# Shaping a nanobody for acyl carrier protein

A conserved serine marks this site on bacterial acyl carrier protein: it normally bears the arm that holds growing acyl chains. Every structure and binding effect here is predicted by computer, not measured.

Target: MAENVEVEKEIVSIISEISGFEEEEITPDKNFFEDLEVDSIKAIEITVALEKKFKISVRDEDIPNITTIKQAVDLVNNLLNAKES

Starting nanobody: QVQLQESGGGLVQTGGSLRLSCKASGRFRRYILDAWSRQAPGKQREFVASIWVGGGITYYSGSVKGRFTVSRDNAKETVYLQMNDLKPEDSAVYYCAAYELVYERGELDLVDYWGRGTQVTVSS

The predicted pose of the binder on its target:
């Protein structure tokens, strides 16, 4: 539970830095492309930052499907859980 | 090394169509995305469209959505941009780009490769 809150905070921080939007504007239901002006190149930059921060490996085919904060949190948590297994 | 070559540009009337091609040569390590960008005189280069290597998902800028189609022929290592219903504001040099992820000197980097561009001119 505490890890989910920490993961979400880190993801919002990364998206804020790359998108230029303030953290309070980055809510779980926002769409990266439609709401936060995150084009395909910025989406890759976010993914690179997530891989570095959490020491995970995101499959190339999954990158385009991560379009909301909730999806990013779920992906990171799933990958972190797989590493612990 | 990776090299890109655009072709298919030219002069066309408003409402017309053109199909751009971008042929890639060389080897990628972790090939992730192909994109088209354009630059009109005196303006910043802008994103036009992209296609993901790993599933063919496409994205378009708002200014071209519904009029342009990006596609990829993996066997020919070629990316296409079909441009329909062209407008004078579409006039620009169009560049193709390819993106890969590389691990170098202990750091994951996004590396891009660009073609020389092809001119598209849409007359009134």
């Amino acid at each position: 539970m505490a890890e989910n809150v920490e993961v979400e905070k880190e993801i919002v921080s990364i998206i804020s830095e790359i998108s230029g939007f303030e953290e309070e504007e980055i809510t779980p239901d926002k769409n990266f492309f439609e709401d936060l002006e995150v084009d395909s190149i910025k989406a890759i930059e976010i993914t690179v930052a997530l891989e570095k921060k959490f020491k995970i490996s995101v499959r190339d085919e999954d990158i385009p499907n991560i379009t909301t904060i909730k999806q990013a949190v779920d992906l990171v948590n799933n990958l972190l859980n797989a590493k612990e297994s | 090394q990776v090299q890109l070559q655009e072709s298919g540009g030219g002069l066309v009337q408003t409402g017309g169509s053109l199909r751009l091609s971008c042929k890639a040569s060389g080897r990628f390590r972790r090939y992730i995305l192909d994109a088209w960008s354009r630059q009109a005189p005196g303006k910043q280069r802008e994103f036009v469209a992209s296609i993901w290597v790993g599933g063919g998902i496409t994205y378009y800028s708002g200014s071209v959505k519904g009029r342009f189609t990006v596609s990829r022929d993996n066997a020919k290592e070629t990316v296409y941009l079909q441009m329909n219903d062209l407008k004078p504001e579409d006039s620009a040099v169009y560049y193709c780009a390819a993106y890969e992820l590389v691990y170098e000197r202990g750091e994951l980097d996004l590396v891009d490769y660009w073609g020389r561009g092809t001119q598209v001119t849409v007359s009134s």

That serine, Ser40, begins a helix displaying the target's hydrophobic Ile41, Ile44 and Val48. Numbering runs sequentially along each chain. Replaced residues belong to the nanobody, and the residues they touch to the target. Each step modifies the working design, the best so far, and is compared with it.

## Gly54Ala

Gly54, in CDR2, has no steady contact. What does adding a methyl group do? It is predicted to strengthen binding, so it stays. Alanine rests against Glu61, probably filling a little unused space.

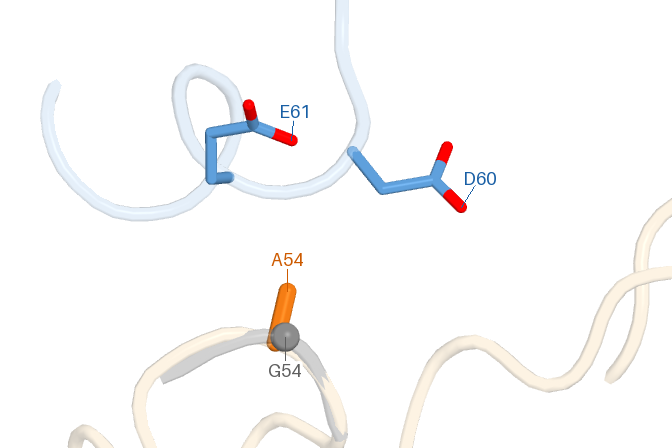
Gly54Ala near target Asp60 and Glu61, with old side chains gray, new ones orange and target residues blue. The close-ups each come from a single predicted structure, whose polar contacts are dashed; the text follows the consensus of the predictions, so the two can differ.

## Ser50His + Trp52Val + Glu107Val

In CDR2, Ser50 hydrogen-bonds to Ser40, and Trp52 covers Ser40, Ile44, Ile63 and Pro64. CDR3's Glu107 grazes Lys52. Can all be exchanged? Predicted binding weakens sharply, with no reliable pose. Crowding Ser40 or losing the ring could be responsible.

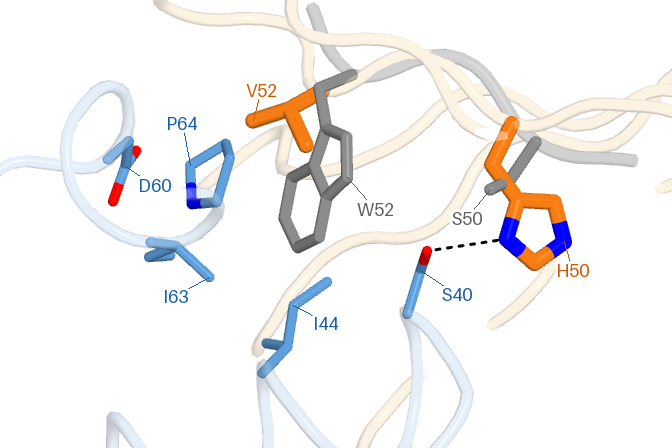
Trp52Val and Ser50His near target Ser40, Ile44, Ile63 and Pro64.

## Tyr31His + Trp52Leu + Tyr99Val

CDR1's Tyr31 has no lasting partner, Trp52 covers its hydrophobic patch, and CDR3's Tyr99 touches Ile41. Will smaller side chains serve? They are predicted to weaken binding and leave the pose uncertain, possibly through lost packing.

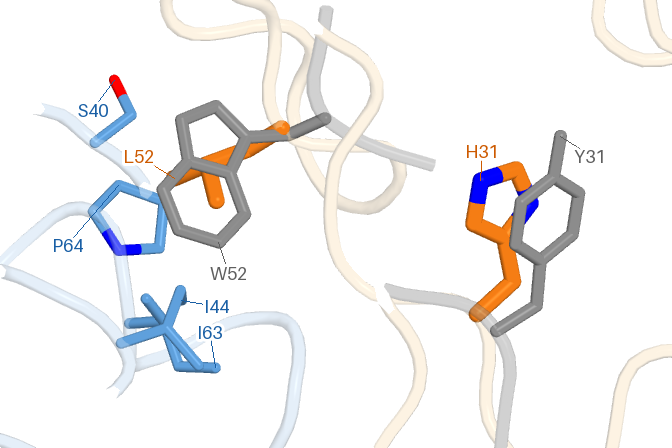
Trp52Leu and Tyr31His near target Ser40, Ile44, Ile63 and Pro64.

## Ile32Pro + Leu108Gln

CDR1's Ile32 leans on Asp60, and CDR3's Leu108 on Val48. How do proline and glutamine fare? Much weaker binding is predicted, without a trustworthy pose. Proline may distort the loop, though the effects cannot be separated.

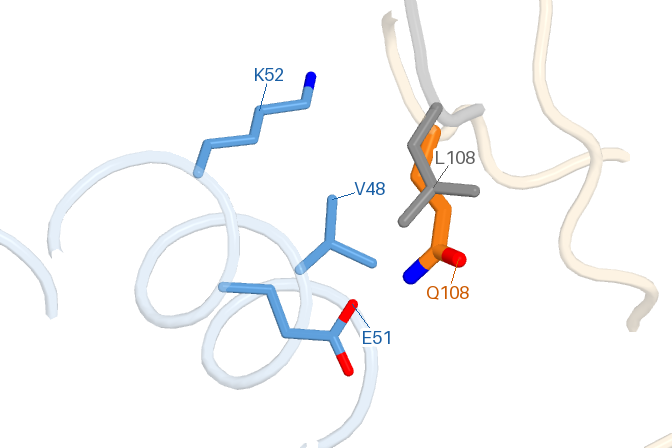
Leu108Gln, laid onto the earlier design's pose, near target Val48, Glu51 and Lys52.

## Leu33Glu

Leu33, in CDR1, nestles against Ser40, Ile41 and Ile44. Does a charge belong here? Glutamate is predicted to weaken binding greatly, and no dependable pose emerges. Burying a carboxylate against isoleucines is probably costly.

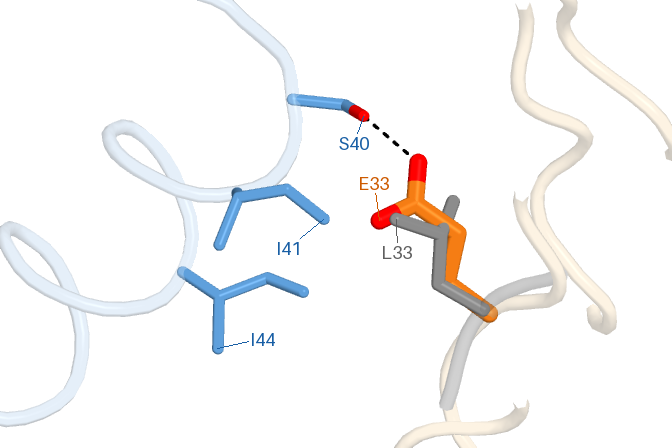
Leu33Glu near target Ser40, Ile41 and Ile44.

## Trp52Ile + Ala54Tyr

Trp52 reaches from Ser40 to Pro64, while Ala54 touches Glu61. Can the aromatic ring move along the loop? Modelled binding weakens and the pose becomes unclear. Tyrosine may be unable to replace the lost coverage.

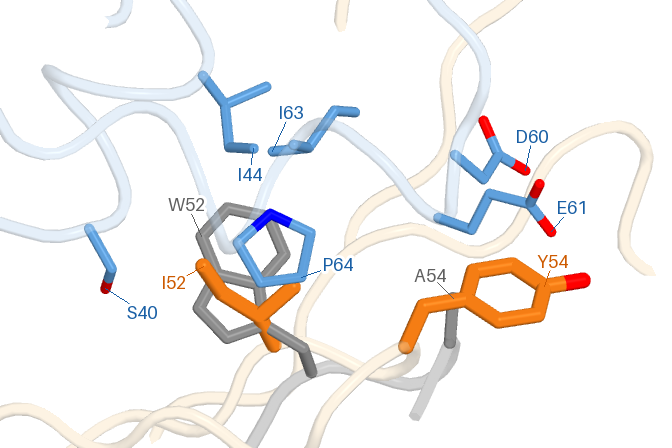
Trp52Ile and Ala54Tyr near target Ile44, Glu61, Ile63 and Pro64.

## Trp52Leu + Leu101Trp

Trp52 lies on its patch, whereas CDR3's Leu101 only brushes Ile44 and Val48. What if they trade side chains? The swap is predicted to weaken binding severely, with no convincing pose. Every variant with an aliphatic residue at 52 has lost its pose, although each carried other replacements.

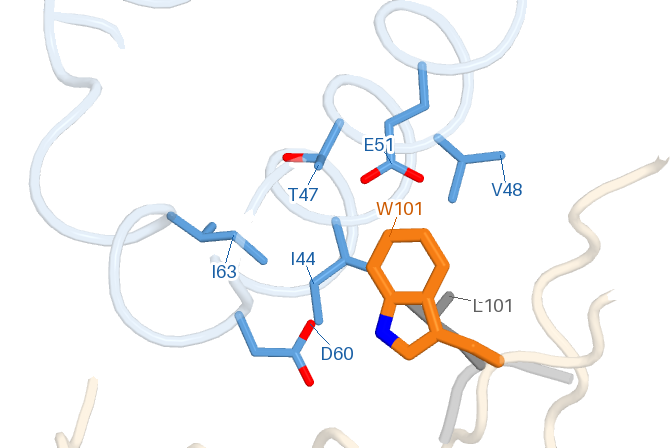
Leu101Trp near target Ile44, Val48 and Glu51.

## Trp52Phe + Asp109Glu

Trp52 still spans Ser40, Ile44, Ile63 and Pro64, and CDR3's Asp109 lacks a steady partner. What about a smaller ring and a longer acid? Together they strengthen predicted binding and are kept. Phenylalanine preserves those contacts while Glu109 adds none, suggesting that a compact aromatic face suffices.

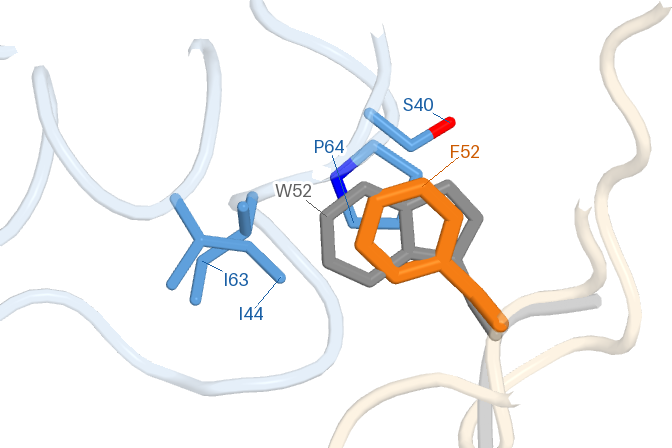
Trp52Phe near target Ser40, Ile44, Ile63 and Pro64.

## Tyr99Leu + Leu101Phe + Leu108Phe

In CDR3, Tyr99 touches Ile41, Leu101 skims Ile44 and Val48, and Leu108 meets Val48. Does a more hydrophobic loop help? It is predicted to weaken binding. Leu99 adds Ile44 and both phenylalanines reach Glu51, but the nanobody's Phe47 loses Ile41 and its Tyr59 loses Phe33. The bulk may shift the whole interface.

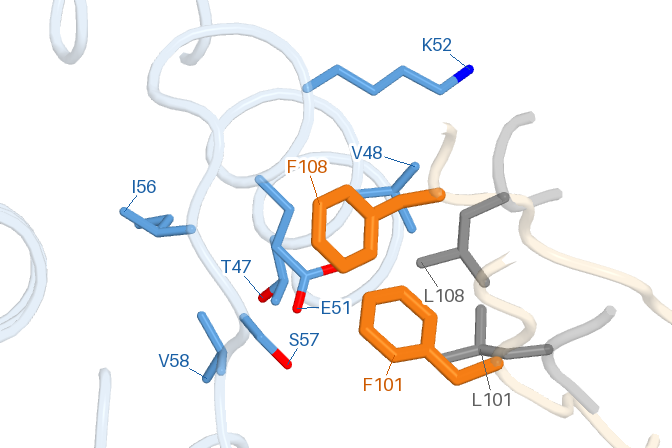
Leu108Phe and Leu101Phe near target Val48, Glu51 and Lys52.

## Tyr59Lys + Leu108Thr

CDR2's Tyr59 touches Phe33 and hydrogen-bonds to Pro64's backbone, while Leu108 rests on Val48. What follows from more polar residues? Predicted binding strengthens, and both join the working design. The packing partners remain but the hydrogen bond goes, so contacts do not explain the gain. Lysine's charge may suit this acidic target.

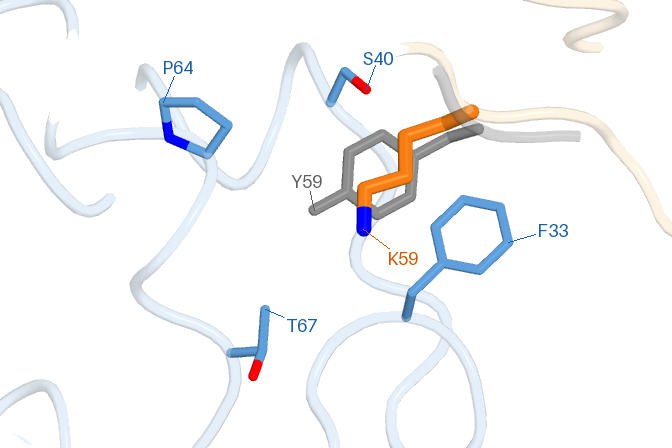
Tyr59Lys near target Phe33 and Pro64.

## Ile32Val + Leu110Asn

Ile32 now touches Ile44 and Asp60, and CDR3's Leu110 also meets Ile44. Can both give up some carbon? The pair is predicted to weaken binding. Val32 keeps only Asp60, Asn110 moves to Val48, and the nanobody's Phe52 also leaves Ile44. Uncovering that isoleucine may be the cost.

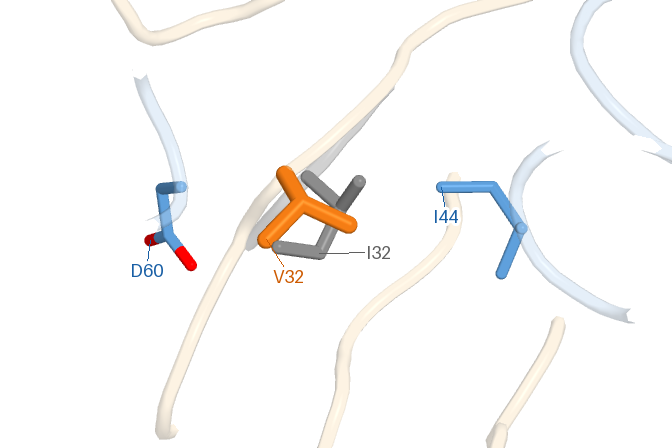
Ile32Val near target Ile44 and Asp60.

## Gly55Thr + Tyr99Ile + Asp112Glu

CDR2's Gly55 and CDR3's Asp112 make no steady contacts, and Tyr99 touches Ile41. How does this combination fare? Stronger binding is predicted, and all three carry forward. Thr55 meets Glu61 and Pro64, while Ile99 spans Ile41 and Ile44. That packing may outweigh repulsion between the new Glu112 and target Glu45.

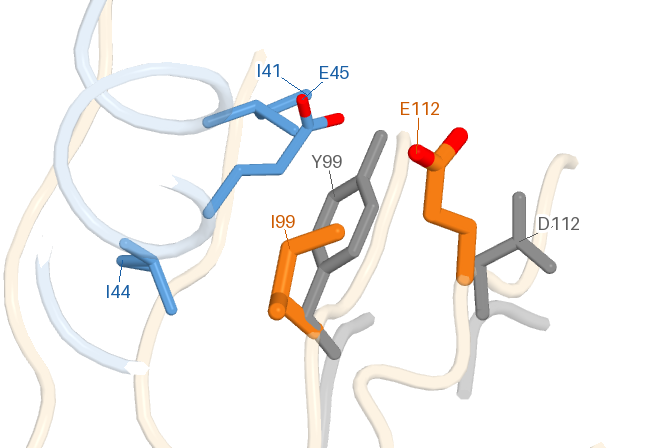
Tyr99Ile and Asp112Glu near target Ile41, Ile44 and Glu45.

## Arg30Lys

CDR1's Arg30 lies against Asp60, forms a salt bridge with it and hydrogen-bonds to Val58's backbone. Is any positive charge equivalent? Lysine is predicted to weaken binding. The salt bridge survives, but the hydrogen bond and packing vanish, suggesting that arginine's broad guanidinium group offers more than charge.

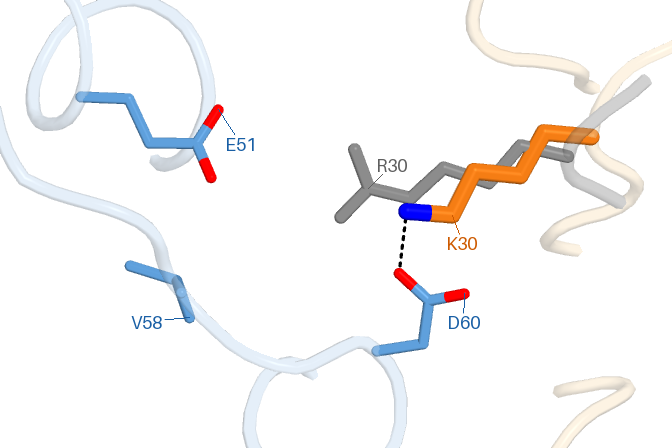
Arg30Lys near target Val58 and Asp60.

## Tyr31Lys + Ile32Val + Leu110Asn

Tyr31 remains unpartnered, Ile32 touches Ile44, Asp60 and Ile63, and Leu110 meets Ile44 and Glu45. What happens when the earlier pair returns with a lysine? This time predicted binding strengthens, and the trio is adopted. Val32 retains Ile44 and Asp60, Asn110 meets Val48, and Lys31 finds no steady partner. The nanobody's Arg30 loses its backbone hydrogen bond. Either the added charge or the changed surroundings, including Ile99, could explain the reversal.

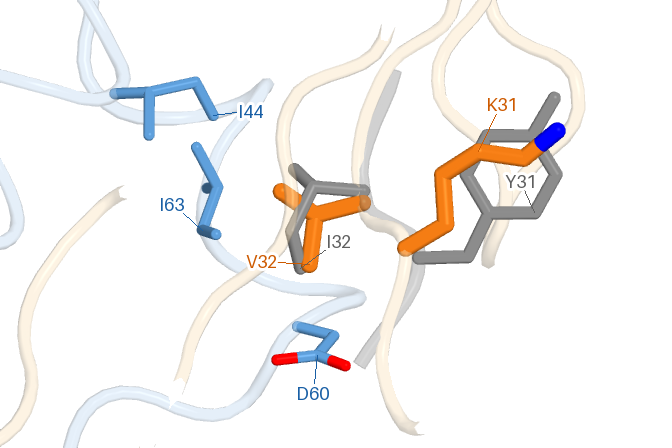
Ile32Val and Tyr31Lys near target Ile44, Asp60 and Ile63.

## Ile99Tyr + Asn110Gly

Ile99 spans Ile41 and Ile44, and Asn110 touches Val48. What do a ring and a glycine bring? They are predicted to weaken binding substantially. Tyr99 loses Ile44, Gly110 scarcely reaches Val48, and the nanobody's Trp114 leaves Ile41, probably loosening the hold on the helix.

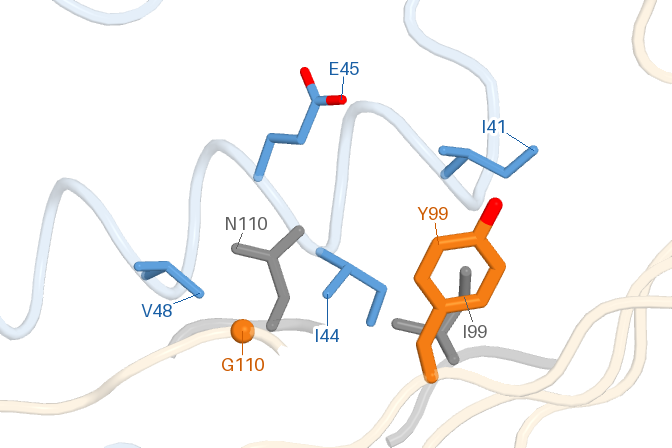
Ile99Tyr and Asn110Gly near target Ile41, Ile44 and Val48.

## Leu33Tyr

Leu33 still sits against Ser40, Ile41 and Ile44. Is there room for a ring? Predicted binding becomes far weaker. Tyrosine keeps those partners, but the nanobody's Val32, Ala35 and Phe47 lose Ile44, Ile41 and Asp39, respectively. Its bulk seems to pry the neighbors away.

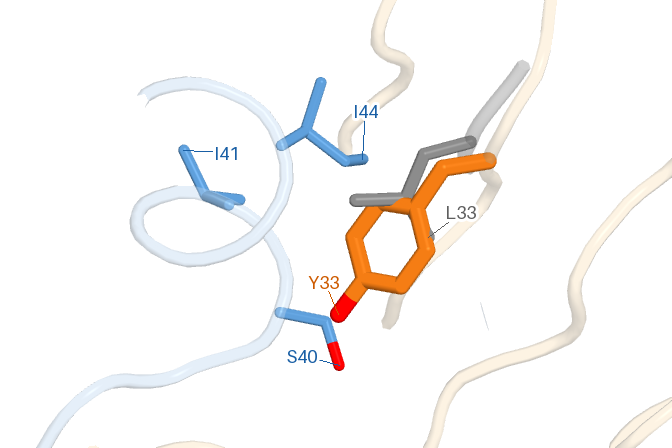
Leu33Tyr near target Ser40, Ile41 and Ile44.

## Phe52Trp + Ile99Tyr

Phe52 now touches Ser40 and Pro64, while Ile99 covers Ile41 and Ile44. What if the original residues return? They are predicted to weaken binding markedly. Trp52 adds Ala43, Ile44 and Ile63, and Tyr99 keeps both isoleucines, yet the nanobody's Val32, Ala35 and Phe47 lose contacts. Both reversions to Tyr99 fare badly, casting suspicion on it without isolating it.

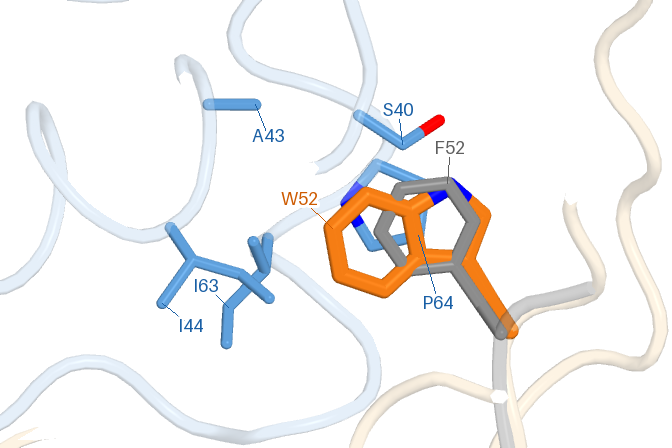
Phe52Trp near target Ser40, Ala43, Ile44, Ile63 and Pro64.

## What this target wants

The best design is the one completed by Tyr31Lys + Ile32Val + Leu110Asn. Its modelled interface is confident, and it is predicted to bind much more strongly than the starting nanobody.

Final nanobody: QVQLQESGGGLVQTGGSLRLSCKASGRFRRKVLDAWSRQAPGKQREFVASIFVATGITKYSGSVKGRFTVSRDNAKETVYLQMNDLKPEDSAVYYCAAIELVYERGETENVEYWGRGTQVTVSS

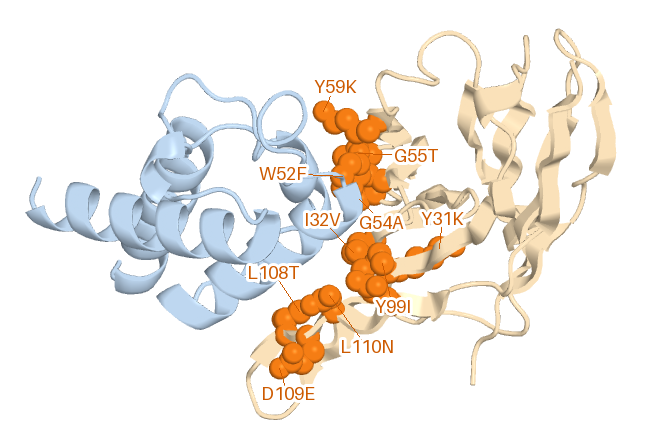
The final complex, with the target pale blue, the nanobody pale orange and side chains differing from the start as orange spheres.

The predictions favor medium aliphatic side chains over the target's Ile41 and Ile44, supplied by the nanobody's Leu33, Ile99 and Val32. They favor a compact aromatic at binder position 52, against target Ser40 and Pro64, while the nanobody's Ser50 retains its hydrogen bond to Ser40.

Around the rim, the favored design places small Ala54 and Thr55 against target Glu61, Arg30 against target Asp60, and polar Thr108, Glu109 and Asn110 against target Glu51, Lys52 and Val48, respectively. Most of these arrived in groups, so their individual worth is uncertain.

The clearest things to avoid are glutamate or tyrosine at binder position 33 and lysine at 30. Aliphatic residues at 52 and extra CDR3 rings also look unfavorable, though they are tried only in combination. Extra contacts from a bulky side chain can come at its neighbors' expense.